The target is a hemerythrin-like domain-containing protein from Phenylobacterium. Its site consists of two helical stretches and the loop between them, and the binder is a 76-residue minibinder.

Target sequence: MLNETGSAEVSRAPLSCALMKPSPGARPDPDVAGLIELILTRYHAVHRAEFPVAIRLARKVEAVHADAPDCPHGLADHLAMMADDLESHQHREEEVLFPMILGGGSPMIRFPVRRMMEEHVDVEDQLRRLHELMRGYEVRPDACGTWRALATACRKLDCDLREHMRLENEVLFAPYLD

Starting binder sequence: GLSDDEQIAIFIEEAKNLRAPDLLLGYFTPGSPDPEERKARRHLHRYVRAWKLANGGGVTEEDLAAEAAAEAEAEE

Folding the sequences together gives this model.
């Protein structure tokens, strides 16, 4: 697969994301409160539940397949770093920024919004590295069950995080960028 | 419109409703090249100190050092 080296259509939106069914209720409610509730329940809470599973699977794959040339060495540590960064990010959104938005905004809200969008750029870089470590989430037909589960989990995290950030950047935060 | 100082005052007044106003400091970059951000950080540090004193939390030497740094940065 040429995903990391100039696949035009695939590199804009990973092909793996195009193959996933949209979740029911993934479409945002144009109401701000409804959008925040969607982000909290469909994304923030789901990421918190799914990262530990992906990390555990990554540690198993790295241990069992350590000698394989395609072993994703360093994957579990990368996922753990992503989860730690994301928890700090989401906690600040939940405790401060989302209440400010629900209260109608704030004169200085552009600084929290700018900081969150800068952190989203960092998440995009982390996702690019995840995609590389997982070789585009491709699974050979004879891959073991743990490897297959890991690829599925990482692909879902990737797709979910990209849509999560799109909703925040393009819909929720957009009024506060001017 | 509102001046920078007026915007900061309104922002601080709104922040008083937060359960953990010290989390608000995490949104503002120390040493930021944006002078409005440095001024906002100065006011936030002052408010957080007053809030800690009013709520029995105490103010540490680290808190005071961070406030002094924010004061110096806003003077630039």
């Amino acid at each position: 697969m040429l995903n990391e080296t100039g696949s035009a259509e695939v590199s804009r939106a990973p092909l793996s994301c195009a193959l996933m069914k949209p979740s029911p209720g993934a479409r945002p409610d144009p109401d701000v409160a409804g959008l925040i509730e969607l982000i909290l329940t469909r994304y923030h809470a789901v990421h918190r539940a799914e990262f530990p599973v992906a990390i555990r699977l990554a540690r198993k794959v790295e241990a069992v397949h350590a000698d394989a040339p395609d072993c994703p060495h360093g994957l579990a540590d990368h996922l753990a770093m992503m989860a730690d960064d994301l928890e700090s990010h989401q906690h600040r959104e939940e405790e401060v920024l989302f209440p400010m938005i629900l209260g109608g905004g704030s004169p200085m809200i552009r600084f929290p919004v700018r900081r969150m969008m800068e952190e989203h750029v960092d998440v995009e870089d982390q996702l690019r590295r995840l995609h590389e470590l997982m070789r585009g989430y491709e699974v050979r037909p004879d891959a073991c069950g743990t490897w297959r589960a890991l690829a599925t989990a990482c692909r879902k995290l990737d797709c979910d995080l990209r849509e999560h950030m799109r909703l925040e950047n393009e819909v929720l935060f957009a009024p506060y960028l001017d | 419109g509102l001046s920078d100082d007026e915007q900061i005052a309104i922002f601080i007044e709104e922040a008083k409703n937060l359960r953990a106003p010290d989390l608000l400091l995490g949104y503002f970059t120390p040493g930021s090249p944006d002078p409005e951000e440095r001024k906002a950080r100065r006011h936030l540090h002052r408010y957080v100190r007053a809030w800690k004193l009013a709520n029995g939390g105490g103010v540490t030497e680290e808190d005071l050092a961070a406030e002094a740094a924010a004061e110096a940065e806003a003077e630039e």

On the target, one helix presents Arg92, Val96 and Met100, the loop carries Ser106, Pro107 and Met108, and the next helix supplies Arg110, Phe111, Pro112, Arg114 and Arg115. All structures and effects on binding described here are computed, not measured.

In helix 3 of the starting binder, Glu37 rests against target Phe111. What does E37L do?

Prediction: The modelled interaction gets weaker, and the start remains the running best. The variant has no reliable pose, so contacts cannot explain the loss.

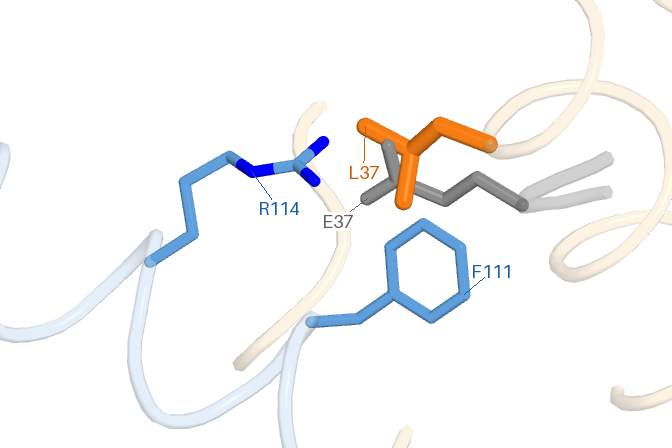
E37L near target Phe111 and Arg114, with the old side chain gray, the new one orange and target residues blue. Each close-up shows one of several predicted models, with close polar atoms joined by dashes; the text counts only contacts that most of the models share.

Binder Phe11, in helix 1, lies against target Met100 and Ser106. How does F11A fare?

Prediction: The edit is expected to be harmful and is dropped. The binder's placement becomes uncertain, perhaps because a methyl group covers too little nonpolar surface.

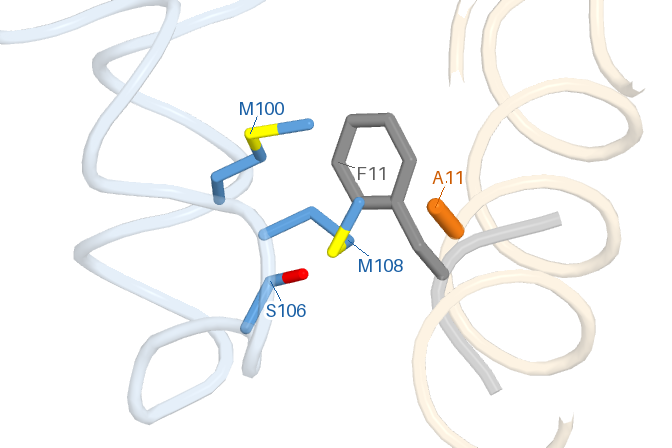
F11A with target Met100, Ser106 and Met108.

What if F11Q replaces the same ring, beside target Met100 and Ser106, with a polar amide?

Prediction: Modelled binding is weaker than for the running best, again without a dependable pose. Glutamine is longer than alanine, so the position may need hydrophobic character as well as reach.

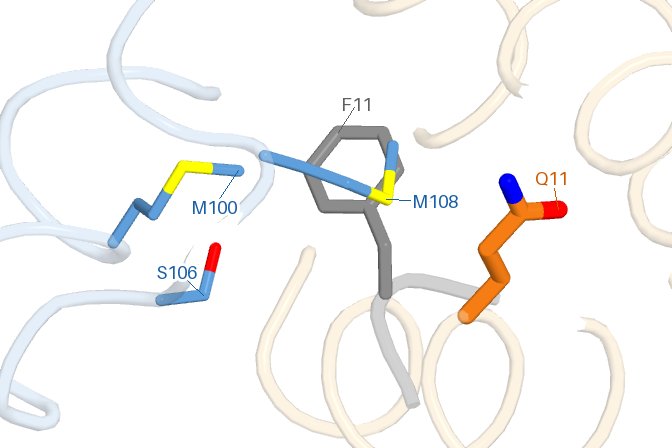
F11Q with target Met100, Ser106 and Met108.

Binder Glu36, early in helix 3, forms a salt bridge with target Arg110 and touches Phe111. What follows from E36P?

Prediction: Proline is predicted to be harmful and is not kept. No trustworthy pose emerges. Its rigid ring may give up the salt bridge while offering little in return.

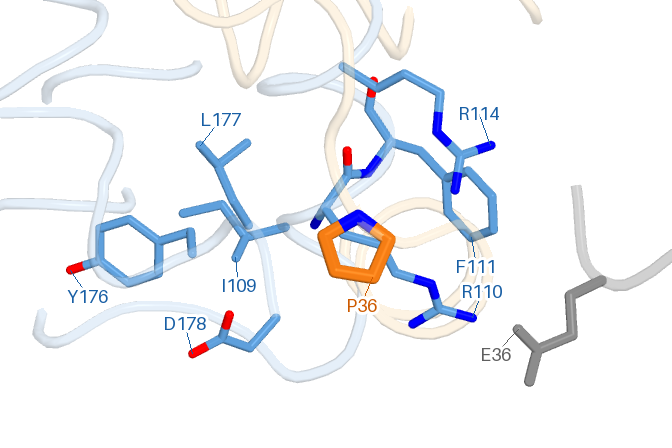
E36P laid onto the earlier design's pose, with target residues including Arg110, Phe111 and Arg114.

E36L exchanges that same glutamate, with its contacts to target Arg110 and Phe111, for a branched hydrocarbon. What is the effect?

Prediction: The modelled interaction gets much stronger, making this the running best. Leu36 lies against target Met108 and Phe111, and binder Leu24 gains contact with target Val96. The Arg110 salt bridge goes, as does one between binder Asp34 and target Arg114. Covering the nonpolar patch is probably worth more than these charge pairs, for which water competes.

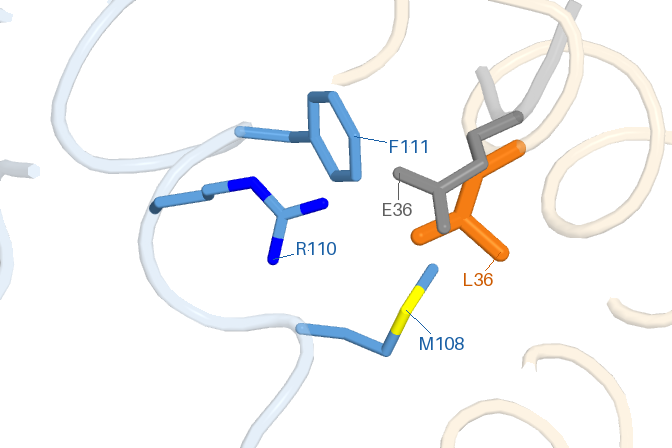
E36L with target Met108, Arg110 and Phe111.

Phe28, in a binder loop, now touches target Phe111 and Pro112. Does the larger ring of F28W matter?

Prediction: It is predicted to be harmless, but brings no gain and is not kept. Tryptophan meets the same partners, so its extra area apparently goes unused.

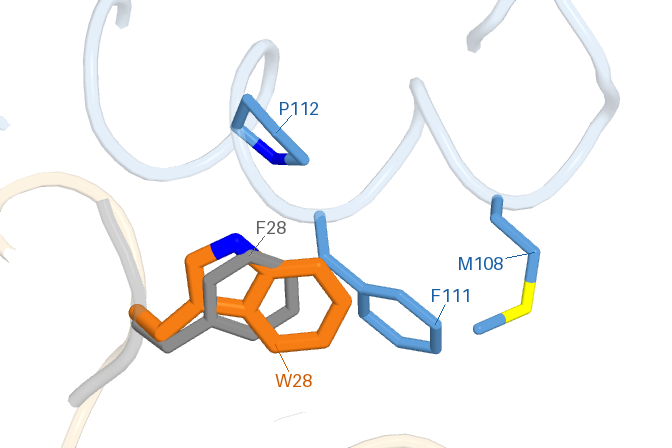
F28W with target Met108, Phe111 and Pro112.

Binder Glu14, in helix 1, sits against target Ser106. What happens with E14F?

Prediction: Modelled binding stays about level, and Glu14 remains. Phe14 contacts target Met100 instead, while binder Glu37 gains a salt bridge with target Arg114. The gains may simply offset what glutamate provides.

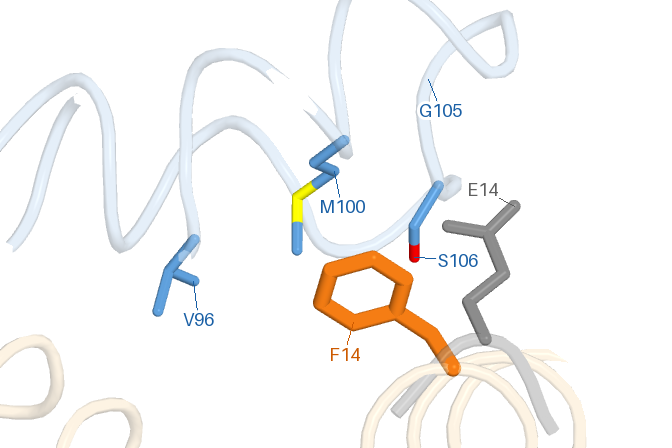
E14F with target Val96, Met100, Gly105 and Ser106.

F28E puts a charge where the binder's ring meets target Phe111 and Pro112. How does it compare with the running best?

Prediction: The computed interaction hardly changes, and the edit is set aside. Glu28 makes a backbone hydrogen bond to target Arg115 in place of the ring contacts. Binder Ala40 gains target Met108, while binder Leu23 and Leu36 lose target Val96 and Phe111, respectively. An aromatic ring seems optional here.

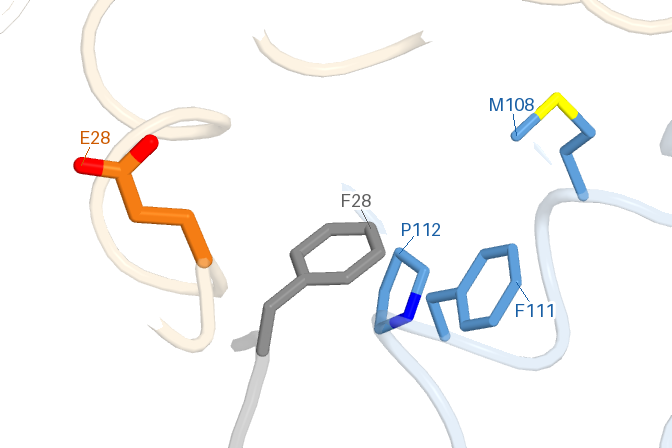
F28E with target Met108, Phe111 and Pro112.

Binder Leu24, in helix 2, nestles against target Val96 and Met100. What does L24F bring?

Prediction: The modelled interaction weakens, so leucine stays. Phe24 keeps both partners, but binder Phe11 loses target Met100 and binder Phe28 loses target Pro112. The bulkier ring may nudge these other side chains out of place.

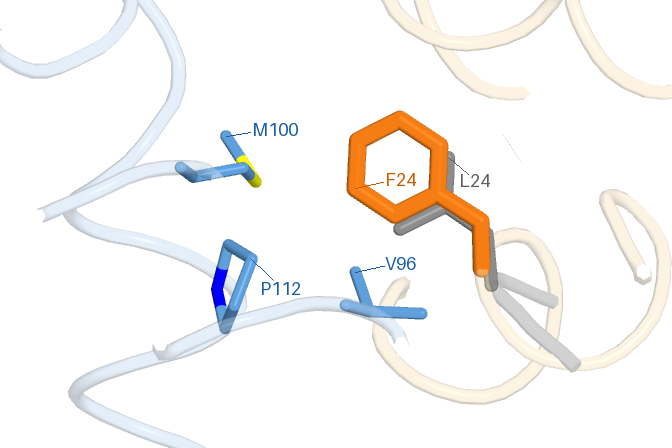
L24F with target Val96, Met100 and Pro112.

And if L24A shortens the leucine that touches target Val96 and Met100?

Prediction: This is expected to be harmless, leaving the running best as it is. Ala24 reaches only Val96, which binder Leu23 no longer touches. The position appears to tolerate lost volume better than added bulk.

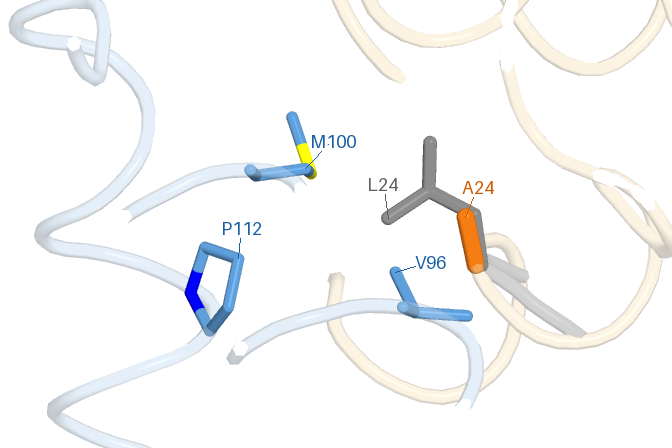
L24A with target Val96, Met100 and Pro112.

Binder Tyr27, in helix 2, hydrogen-bonds to the backbone of target Arg92 and Glu93 and contacts Arg92, Val96, Pro112, Arg115 and Met116. What comes of Y27L?

Prediction: The edit is predicted to be very helpful and joins E36L in the running best. Leu27 retains Arg92, Val96 and Pro112 without the hydrogen bonds, and binder Leu23 loses target Val96. A compact side chain may fit better between the target's helices, and tyrosine's bonds may not repay the cost of taking its hydroxyl out of water.

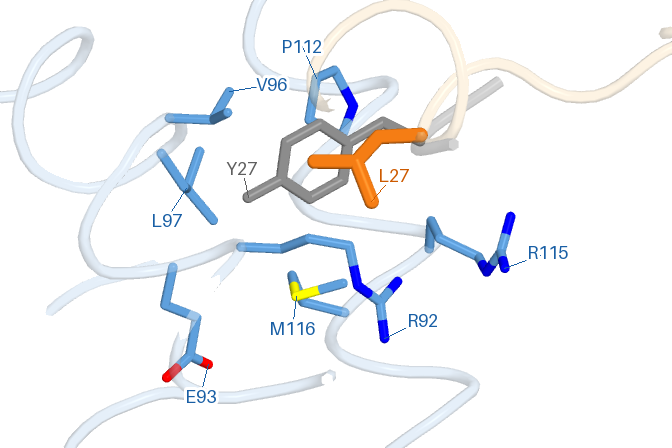
Y27L with target residues including Arg92, Glu93, Val96 and Pro112.

In the running best, binder Phe11 touches target Met100 and Met108. What is the result of F11L?

Prediction: The modelled interaction gets stronger, and the edit is carried forward. Leu11 touches only Met108, and binder Leu18 and Leu24 also lose target Met100. However, binder Leu2 and Gln7 gain target Pro107, and binder Ile8 gains Met108. A smaller, still hydrophobic side chain plausibly lets helix 1 settle against the target's loop.

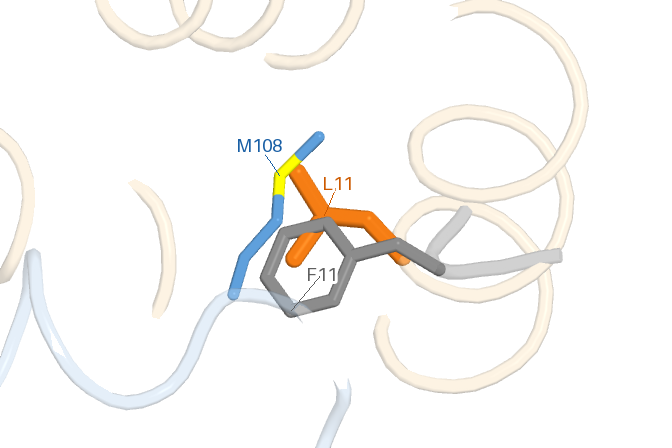
F11L with target Met108, the old binder laid onto the new pose.

Binder Asp4, in helix 1, only grazes target Met108. Does D4G make a difference?

Prediction: Computed binding is essentially unchanged, and Asp4 is retained. Glycine has no persistent target contact, suggesting that this position is peripheral.

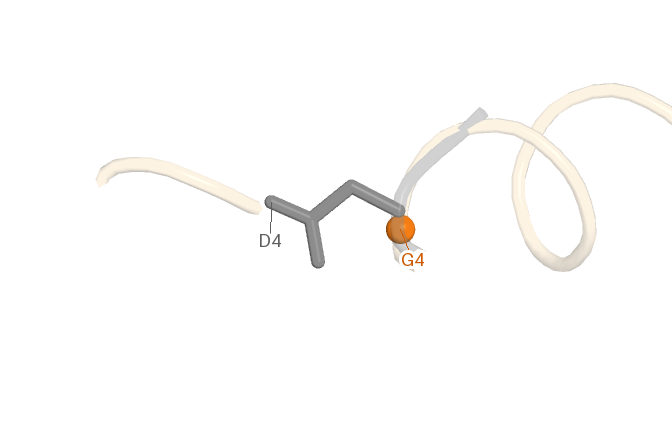
D4G, with no target residue close enough to be drawn.

Binder Glu37 still leans on target Phe111. How does E37W turn out?

Prediction: Tryptophan is predicted to be very harmful and is rejected. It keeps Phe111, and binder Leu27 and Thr29 gain target Arg115. But binder Ile8 loses target Met108, binder Leu23 loses target His91, and binder Gly26 loses its backbone hydrogen bond to target Arg92. The large ring may shift the binder. Since leucine also does poorly here, glutamate's charge or polarity may matter too.

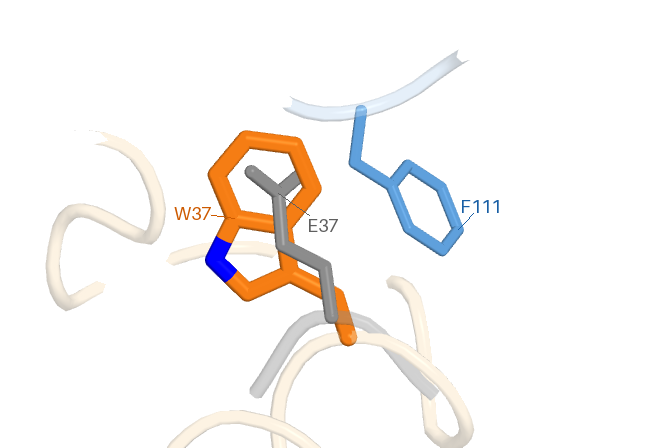
E37W with target Phe111.

Binder Leu11 contacts target Met108. What does L11Y do?

Prediction: The modelled interaction gets weaker, and Leu11 stays. Tyr11 touches target Met100, Ser106, Pro107 and Met108 and hydrogen-bonds to the backbone of Pro107 and Ile109, so its contacts alone do not explain the decline. Aromatic bulk and a partly buried hydroxyl may cost more than they return.

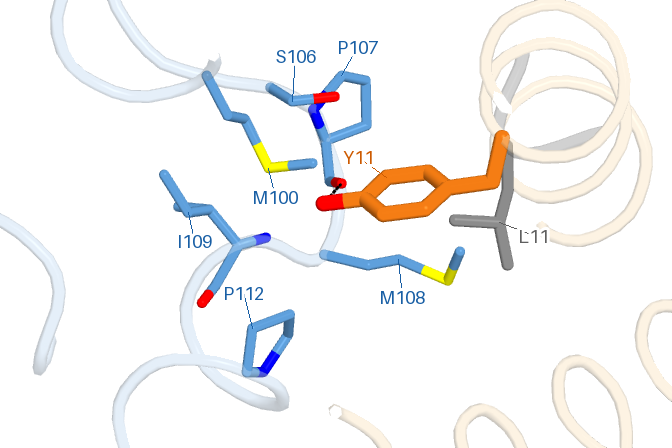
L11Y with target residues including Met100, Pro107, Met108 and Ile109.

The best design overall is F11L/Y27L/E36L. Its interface is confidently modelled, and its predicted interaction is much stronger than that of the start.

Final binder sequence: GLSDDEQIAILIEEAKNLRAPDLLLGLFTPGSPDPLERKARRHLHRYVRAWKLANGGGVTEEDLAAEAAAEAEAEE

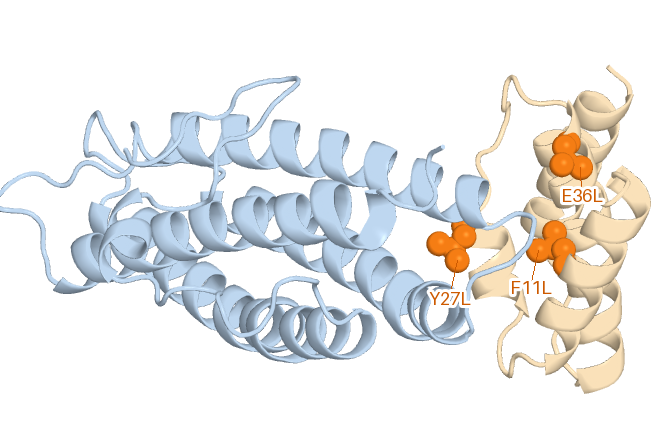
The whole final complex, with the target pale blue, the binder pale orange and the side chains changed by F11L/Y27L/E36L as orange spheres.

For this target, the predictions favor medium-sized aliphatic side chains at three binder positions: Leu11 against target Met108, Leu36 against Met108 and Phe111, and Leu27 among Arg92, Val96, Pro112 and Met116. Around them, helix 1 covers the target's loop, binder Glu14 hydrogen-bonds to target Ser106, and the backbone at binder Gly26 and Phe28 engages target Arg115, with Gly26 also reaching Arg92. Binder positions 4, 14 and 28 tolerate the replacements tried.

The predictions also favor keeping glutamate at binder position 37 over leucine or tryptophan, even beside target Phe111. They argue against proline at 36, phenylalanine at 24, and tiny, polar or aromatic side chains at 11. At this site, a well-fitted hydrophobic side chain appears to count for more than an extra hydrogen bond or salt bridge.